Designing a minibinder against a Bacillota HD domain-containing protein

Target sequence: MPLDIPTFEKNLDHELMEENLLYNWVDSLPEEYAVEMRELYEEMAERKTVESQIYKAIDGLEALIQHNMSDLSTWIPKEFELNLTYADDKVAFSDYLKSLRQAIREDTIQKIDEAK

Starting binder: SNEEVYKMIKKEIKNIERQIEKFEEKVKSEDYSDDGKLYFAMELIKEVEGMIPAVAEQDFSPEEKLELFKALLNLMRRLLKIAKEILERLDRRQ

Modelled complex:
Amino acid sequence: MPLDIPTFEKNLDHELMEENLLYNWVDSLPEEYAVEMRELYEEMAERKTVESQIYKAIDGLEALIQHNMSDLSTWIPKEFELNLTYADDKVAFSDYLKSLRQAIREDTIQKIDEAK
Amino acid sequence: SNEEVYKMIKKEIKNIERQIEKFEEKVKSEDYSDDGKLYFAMELIKEVEGMIPAVAEQDFSPEEKLELFKALLNLMRRLLKIAKEILERLDRRQ
Repeated sequence: MPLDIPTFEKNLDHELMEENLLYNWVDSLPEEYAVEMRELYEEMAERKTVESQIYKAIDGLEALIQHNMSDLSTWIPKEFELNLTYADDKVAFSDYLKSLRQAIREDTIQKIDEAK
Repeated sequence: SNEEVYKMIKKEIKNIERQIEKFEEKVKSEDYSDDGKLYFAMELIKEVEGMIPAVAEQDFSPEEKLELFKALLNLMRRLLKIAKEILERLDRRQ
């Protein structure tokens, strides 16, 4: 699916809207549910455990893979720069994930070069 | 209807739970590469993640949303624990 609406252009804004939607919904709950839900969400969203780091890395890598699968005509100008560097910090904890990120970067570079 | 969507979501959560149980057996097996195991875990993680906004968008009661969100987060924790074990093996291979 092209991302233009590309799925990934909307995914960046969608991620912000998802966080706002979840926080607004959590705030609308009775207090005892709101506290529990916020704690659960914060546990997953924080990068203090290896599990949380893996989650954030997977989310970032999948977004990049989807961009590489899409037509370049769907990319906005920011994405030409961002798709080369995004998620480097998210994979830094793992040699394997760094290698995967590098392979994805090489695919991105090839995709851009083939369009020239 | 809301009741039909609620039942569909619960059924899908149960289906993912069964897939995780089968996957946990495969993770112990030497018949599959760790690279492939990690890839499969990543696919399931994304599937669970995609259900979170689907639940949040529904007109369910606060109690129903909390129940479903807790179920999804428990599945996510389970998958991430598996992914961590696989990734640790992959990193040792380096």

All structures and binding effects described here come from computer modelling, not from measurement.

1. Mutant M42I+L90F+R93M is predicted to bind the target far more weakly than the parent, here the starting binder. In the parent, M42 rests against target I58, L90 lies on target Y96, and R93 just grazes that tyrosine. The mutant cannot be placed reliably on the target, so there are no new contacts to show which mutation is responsible.

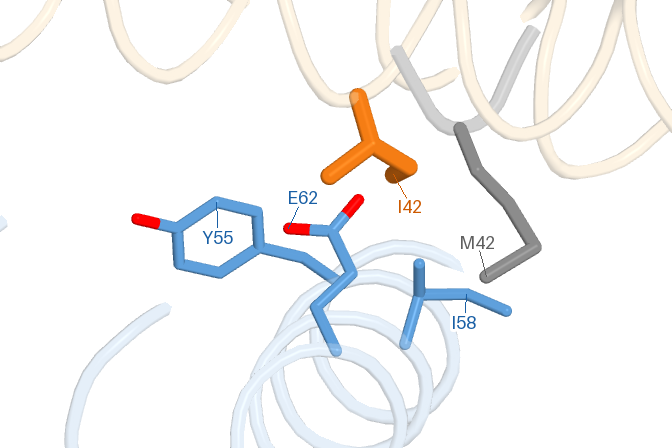
Binder M42I near target Y55, I58 and E62, with the old side chain gray, the new one orange and target residues blue. Only one of the repeated predictions is pictured each time, with dashes for its possible hydrogen bonds; only those that persist from model to model count as bonds in the text.

2. Grafting L66F+L80V+D91L onto the parent greatly loosens its predicted grip. All three sit on binder helix 3, where L66 meets target Y33 and M37, L80 meets E51 and Y55, and D91 hydrogen bonds to S94 and the backbone of D95 and Y96. Again no dependable complex emerges. A leucine side chain cannot make those hydrogen bonds, but the other mutations may also contribute.

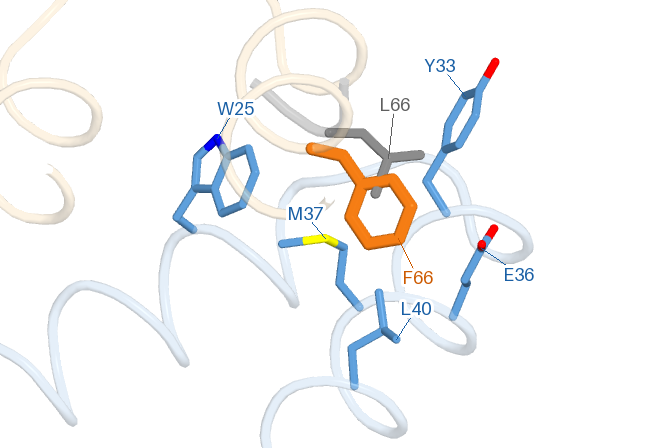
L66F, overlaid on the parent's pose, with target W25, Y33, E36, M37 and L40.

3. For the A56L variant, predicted affinity stays about level. On binder helix 2, A56 only skims target L21, whereas leucine reaches L22 and W25. The hydrophobic match looks sensible, but it brings no clear gain here and the parent stays.

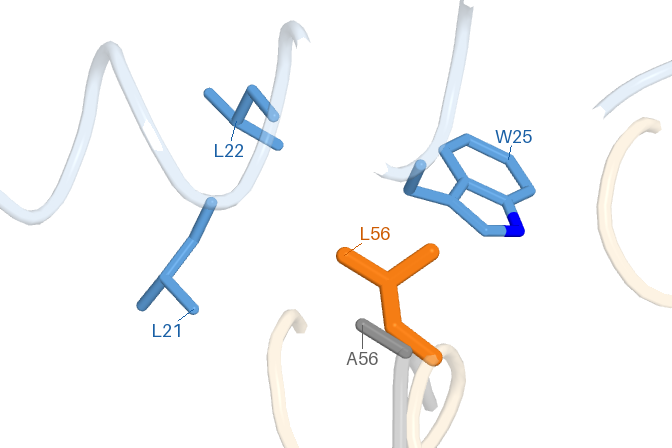
A56L beside target L21, L22 and W25.

4. Mutant D91S shows diminished binding in the model. Serine keeps only a faint contact with target S94 and loses the aspartate's hydrogen bonds to S94, D95 and Y96. Since this is a single mutation, it suggests that this edge of the target needs the reach and accepting oxygens of a carboxylate.

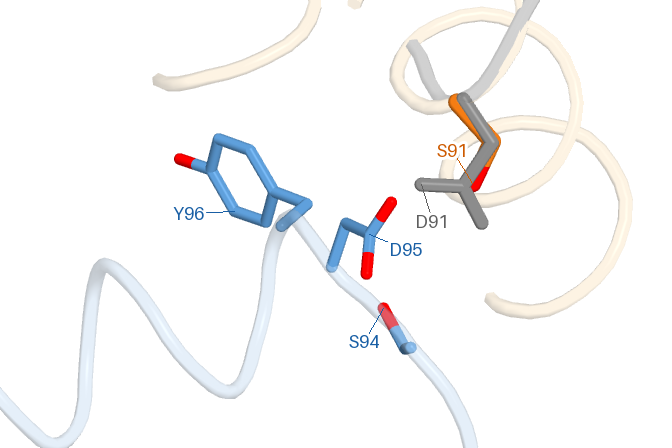
D91S next to target S94, D95 and Y96.

5. Putting L80M into the parent loosens its computed grip. Methionine retains target E51 and Y55 and adds I54, while binder Q94 picks up target Y96. The added contacts do not explain the loss, though leucine's branched shape may simply fit better.

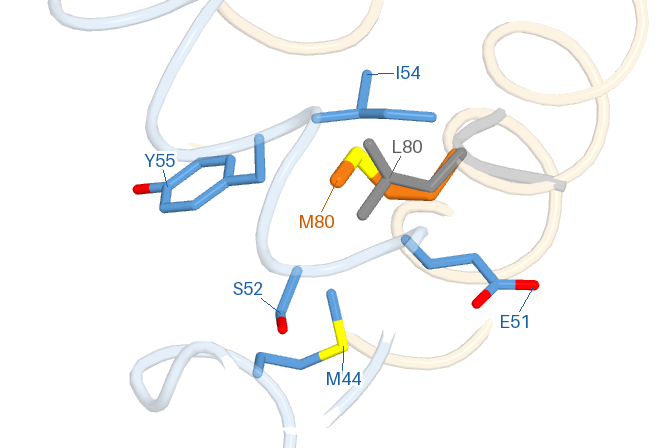
L80M among target M44, E51, S52, I54 and Y55.

6. For the P53H+L80T+K84Y variant, predicted affinity falls. H53 gains a hydrogen bond to target E18, and T80 still touches E51 and Y55. Y84 keeps target V50 and I54 but gives up the lysine's salt bridge to E51. Elsewhere, binder L87 loses target I54, and binder E43 comes close to the similarly charged target E62. These costs plausibly outweigh the new bond.

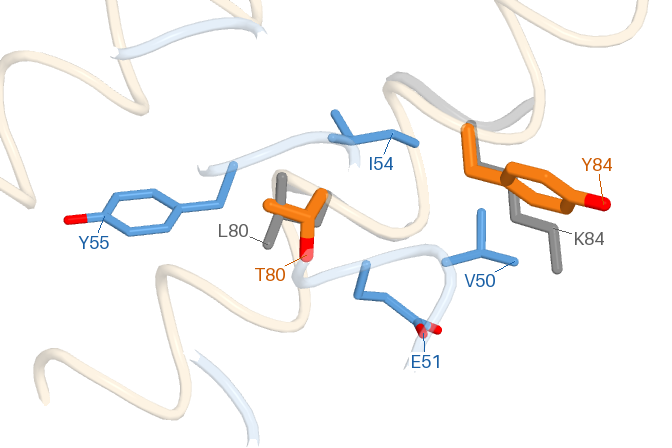
L80T and K84Y with target V50, E51, I54 and Y55.

7. Mutant K65S+F69M+I82L has essentially preserved binding in the prediction. S65 touches target W25 as the lysine did, M69 adds W25 to the existing M37 contact, and position 82 stays off the interface. Binder V55 and A56 also meet W25, but the extra company around this tryptophan earns nothing clear, and the parent is kept.

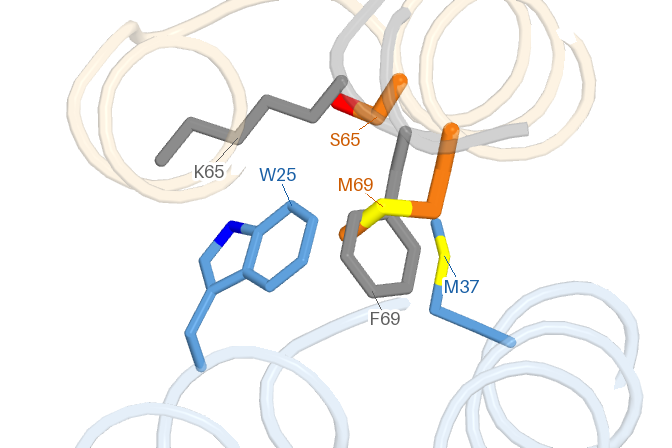
F69M and K65S near target W25 and M37.

8. Grafting L66W+R77Y+K84V onto the parent weakens its modelled hold. W66 spreads beyond target Y33 and M37 to L29 and E36, while binder K70 loses its packing against E36. Y77 trades the salt bridge with target E43 for contact with M44, and V84 stays near E51 with no charge to pair with it. Leaving these glutamates without partners is a likely cost.

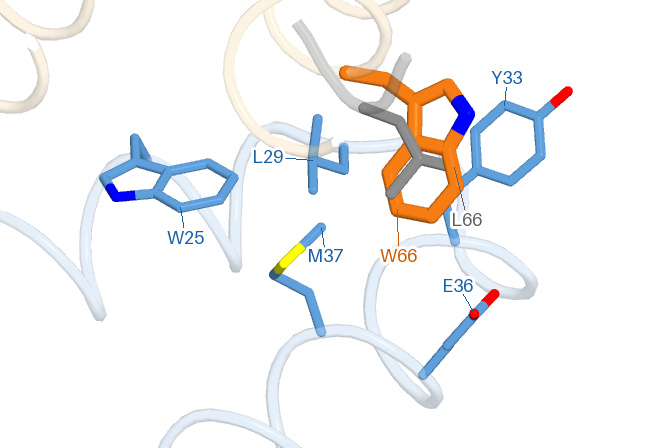
L66W with target W25, L29, Y33, E36 and M37.

9. For the P53S variant, expected affinity is about unchanged. The proline hardly reaches target E18, and serine has no consistent contact at all. Binder K70 also slips off target L40 without evident penalty. Position 53 appears peripheral, and the mutation is not carried forward.

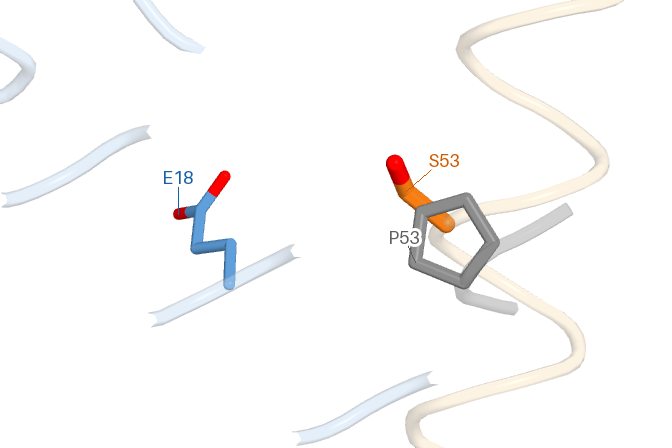
P53S near target E18.

10. Mutant P53A+R77H+L90M has reduced predicted binding. A53 is off the interface and M90 still lies against target Y96. Histidine, shorter than arginine and mostly uncharged, loses the salt bridge to target E43. That is the likeliest cost, although it is not isolated, and a new bridge from binder K81 to target E51 does not rescue the design.

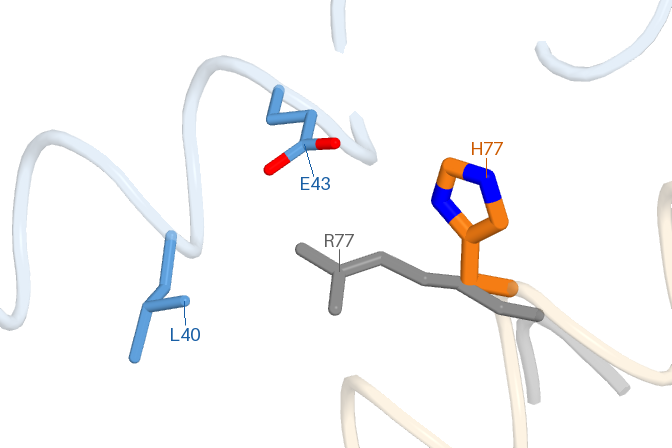
R77H beside target L40 and E43.

11. Adding F69M alone leaves the parent's predicted grip much the same. As in design 7, methionine touches both target W25 and M37. This patch seems to accept an aromatic ring or a flexible hydrophobic chain, and F69 stays.

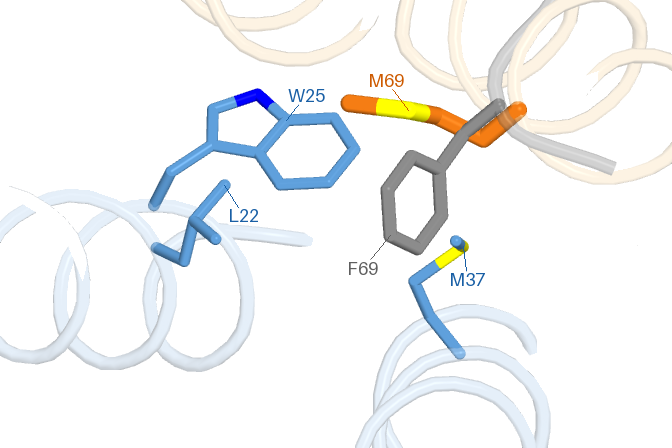
F69M with target L22, W25 and M37.

12. For the L38W+L66V+L73F variant, predicted affinity rises, making it the new parent. On helix 2, L38 touched only target Y96, while tryptophan also covers I54, I58 and L97. On helix 3, F73 adds target M37 and Y41 to L40 and M44, and the smaller V66 keeps Y33 and M37. The larger rings probably bury more hydrophobic surface, though no one mutation can be credited.

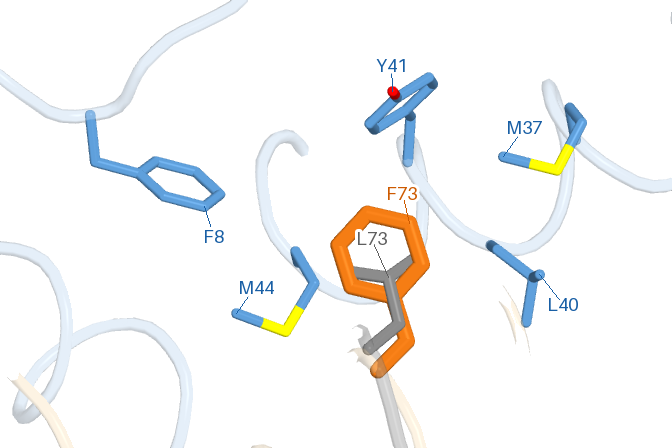
L73F among target F8, M37, L40, Y41 and M44.

13. Mutant I52Y roughly preserves modelled binding. The isoleucine has no lasting contact with the target, and tyrosine only brushes Y55. Binder E63 gains a hydrogen bond to target Y33, but the ring seems too marginal to help, and the parent is unchanged.

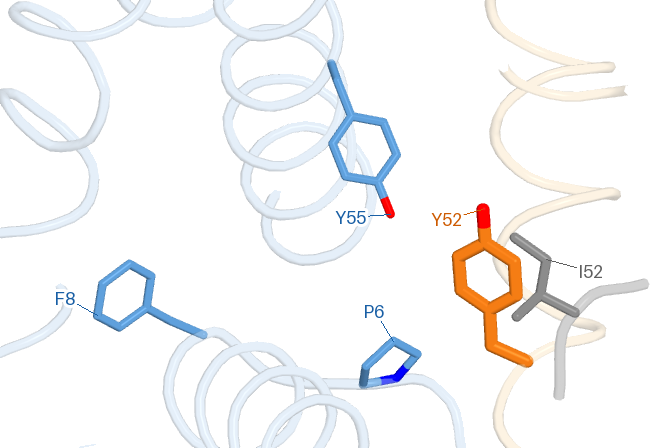
I52Y near target P6, F8 and Y55.

14. Grafting E57N onto the parent leaves its computed grip about where it was. A faint contact with target I5 disappears, as does the contact between binder F73 and target M44. The charge at 57 appears to matter little, and the mutation is set aside.

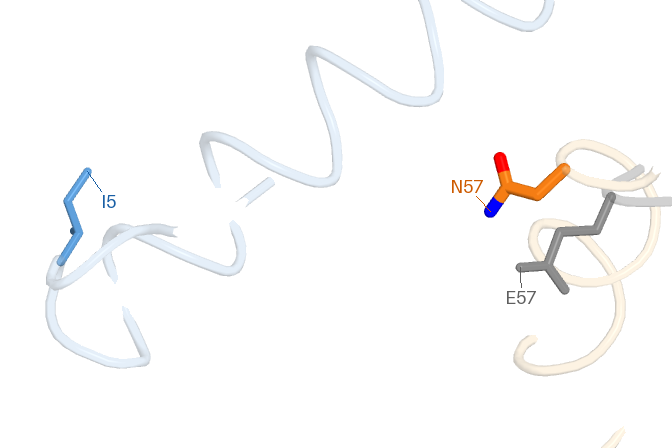
E57N beside target I5.

15. For the P53I+L80D+D91S variant, predicted affinity falls sharply, and no credible bound arrangement is found. In this parent, P53 is off the interface and L80 nestles among target M44, E51, I54 and Y55. Aspartate would put a negative charge into that largely hydrophobic site, next to a glutamate. This probably compounds the cost of D91S seen in design 4.

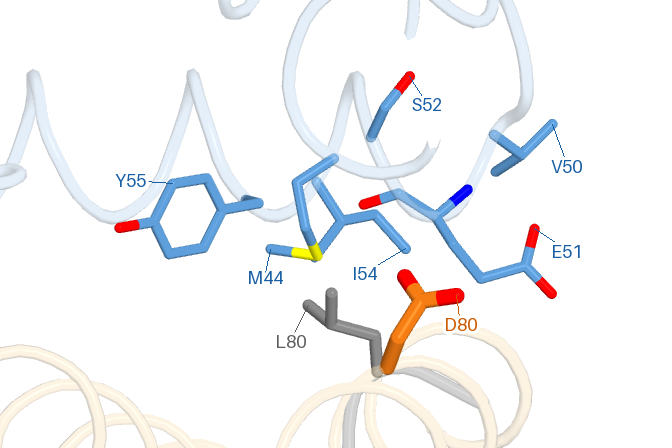
L80D, overlaid on the parent's pose, with target M44, V50, E51, S52, I54 and Y55.

16. Mutant D35E+A56T+K84F is predicted to bind less well. E35 touches target Y96 but lacks the aspartate's hydrogen bond, and T56 scarcely reaches L22. F84 keeps target V50 and I54 but drops the E51 salt bridge, echoing designs 6 and 8. Binder E63 gains a hydrogen bond to target Y33 and binder M76 loses M44. The missing bonds at 35 and 84 are the natural suspects.

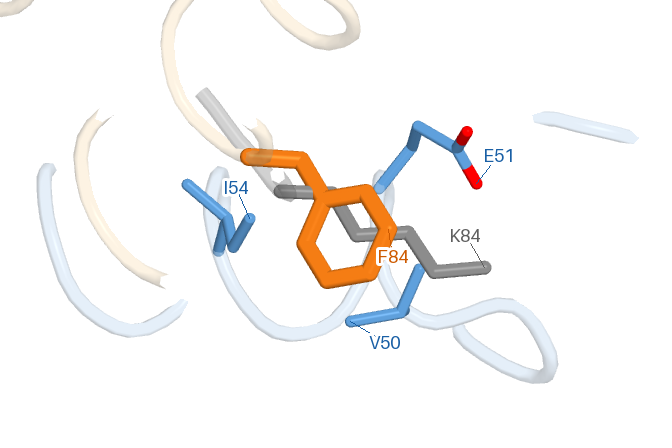
K84F with target V50, E51 and I54.

17. Grafting A56L onto the current parent improves its predicted grip, and this becomes the new parent. Where alanine made no stable contact, leucine engages target L21, L22 and W25. Binder V66 also gains W25 and L29, although M76 loses target M44 and binder E49 nears the like-charged E18. The same mutation was neutral in design 3, so its benefit seems to depend on the background from design 12, perhaps through a small shift in how the helices sit.

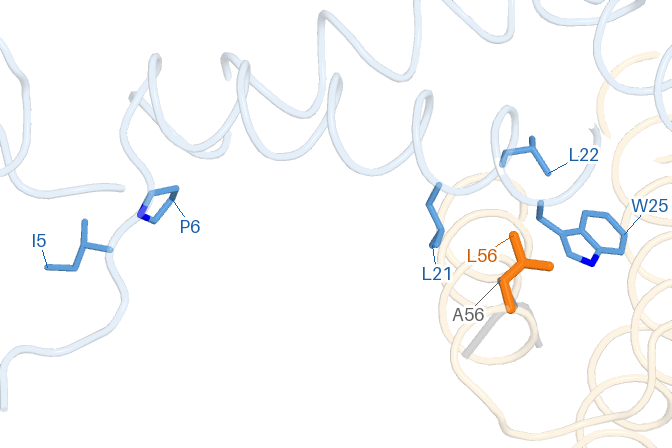
A56L with target I5, P6, L21, L22 and W25.

18. For the D35L+E49Y+K65D variant, computed affinity drops. Y49 removes an acid near target E18 and D59, and hydrogen bonds to D59 instead of Y55. D65 still touches target W25, and binder K46 gains a salt bridge to E62. However, L35 cannot hydrogen bond to target Y96, binder W38 loses I54 and I58, and I45 loses I58. The poorer seating of helix 2 probably outweighs the charge relief.

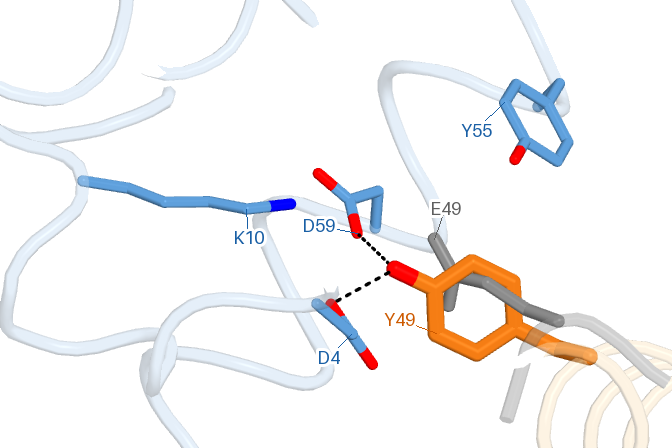
E49Y near target D4, K10, Y55 and D59.

19. Mutant K46V+K81R+K84R leaves predicted binding about the same, so the parent stays. V46 keeps target E62 but loses I58 and the salt bridge to D59, while R81 remains at the fringe of E51. R84 reproduces the lysine's contacts with target V50 and I54 and its bridge to E51. Either basic residue seems to serve at 84, and the bridge from 46 looks dispensable in this combination.

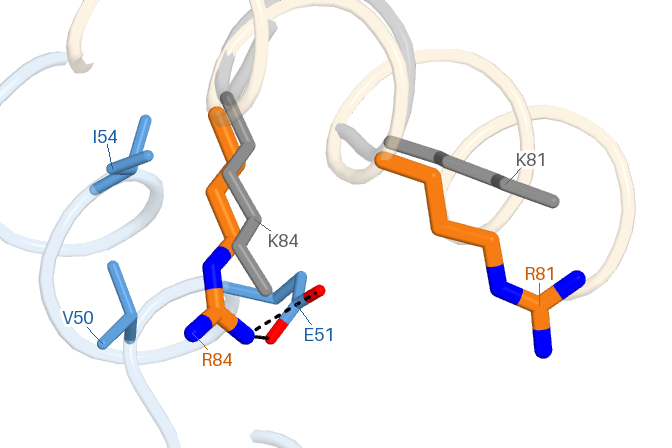
K84R and K81R with target V50, E51 and I54.

The best design overall is design 17, which carries L38W+A56L+L66V+L73F. It has a confidently modelled interface and is predicted to bind better than the starting binder.

Final sequence: SNEEVYKMIKKEIKNIERQIEKFEEKVKSEDYSDDGKWYFAMELIKEVEGMIPAVLEQDFSPEEKVELFKALFNLMRRLLKIAKEILERLDRRQ

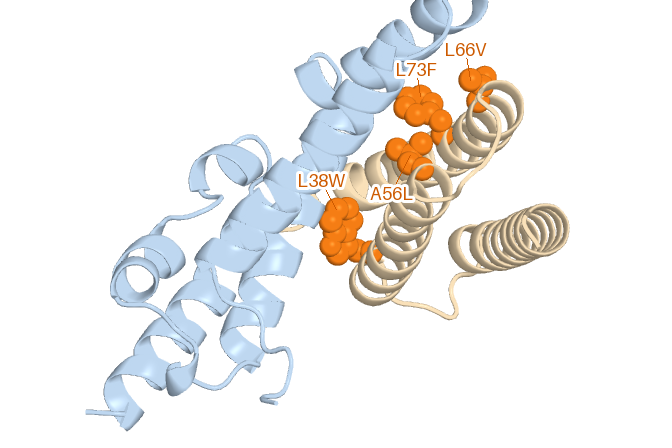
The final complex, with the target pale blue, the binder pale orange and side chains that differ from the start as orange spheres.

The predictions favor a broad hydrophobic face on binder helices 2 and 3. That means tryptophan at 38 against target I54, I58, Y96 and L97, phenylalanine at 73 against L40 and M44, and valine at 66 by Y33 and M37, a trio supported only as a set. With those present, leucine at 56 suits target L21, L22 and W25. Leucine is also preferred at 80, where even methionine fares worse, while 69 accepts phenylalanine or methionine. Binder M42, L87 and L90 complete the face against target I58 and the region around Y96.

Around that face, the predictions favor specific polar partners. The clearest is binder D91, which hydrogen bonds to target S94 and the neighboring backbone. Lysine or arginine at 84 for target E51, arginine at 77 for E43 and aspartate at 35 for Y96 also look worth keeping, though that evidence comes from combined mutations. Avoid trading these bonds for bulk or putting an acid at 80, and expect little from the peripheral positions 52, 53 and 57.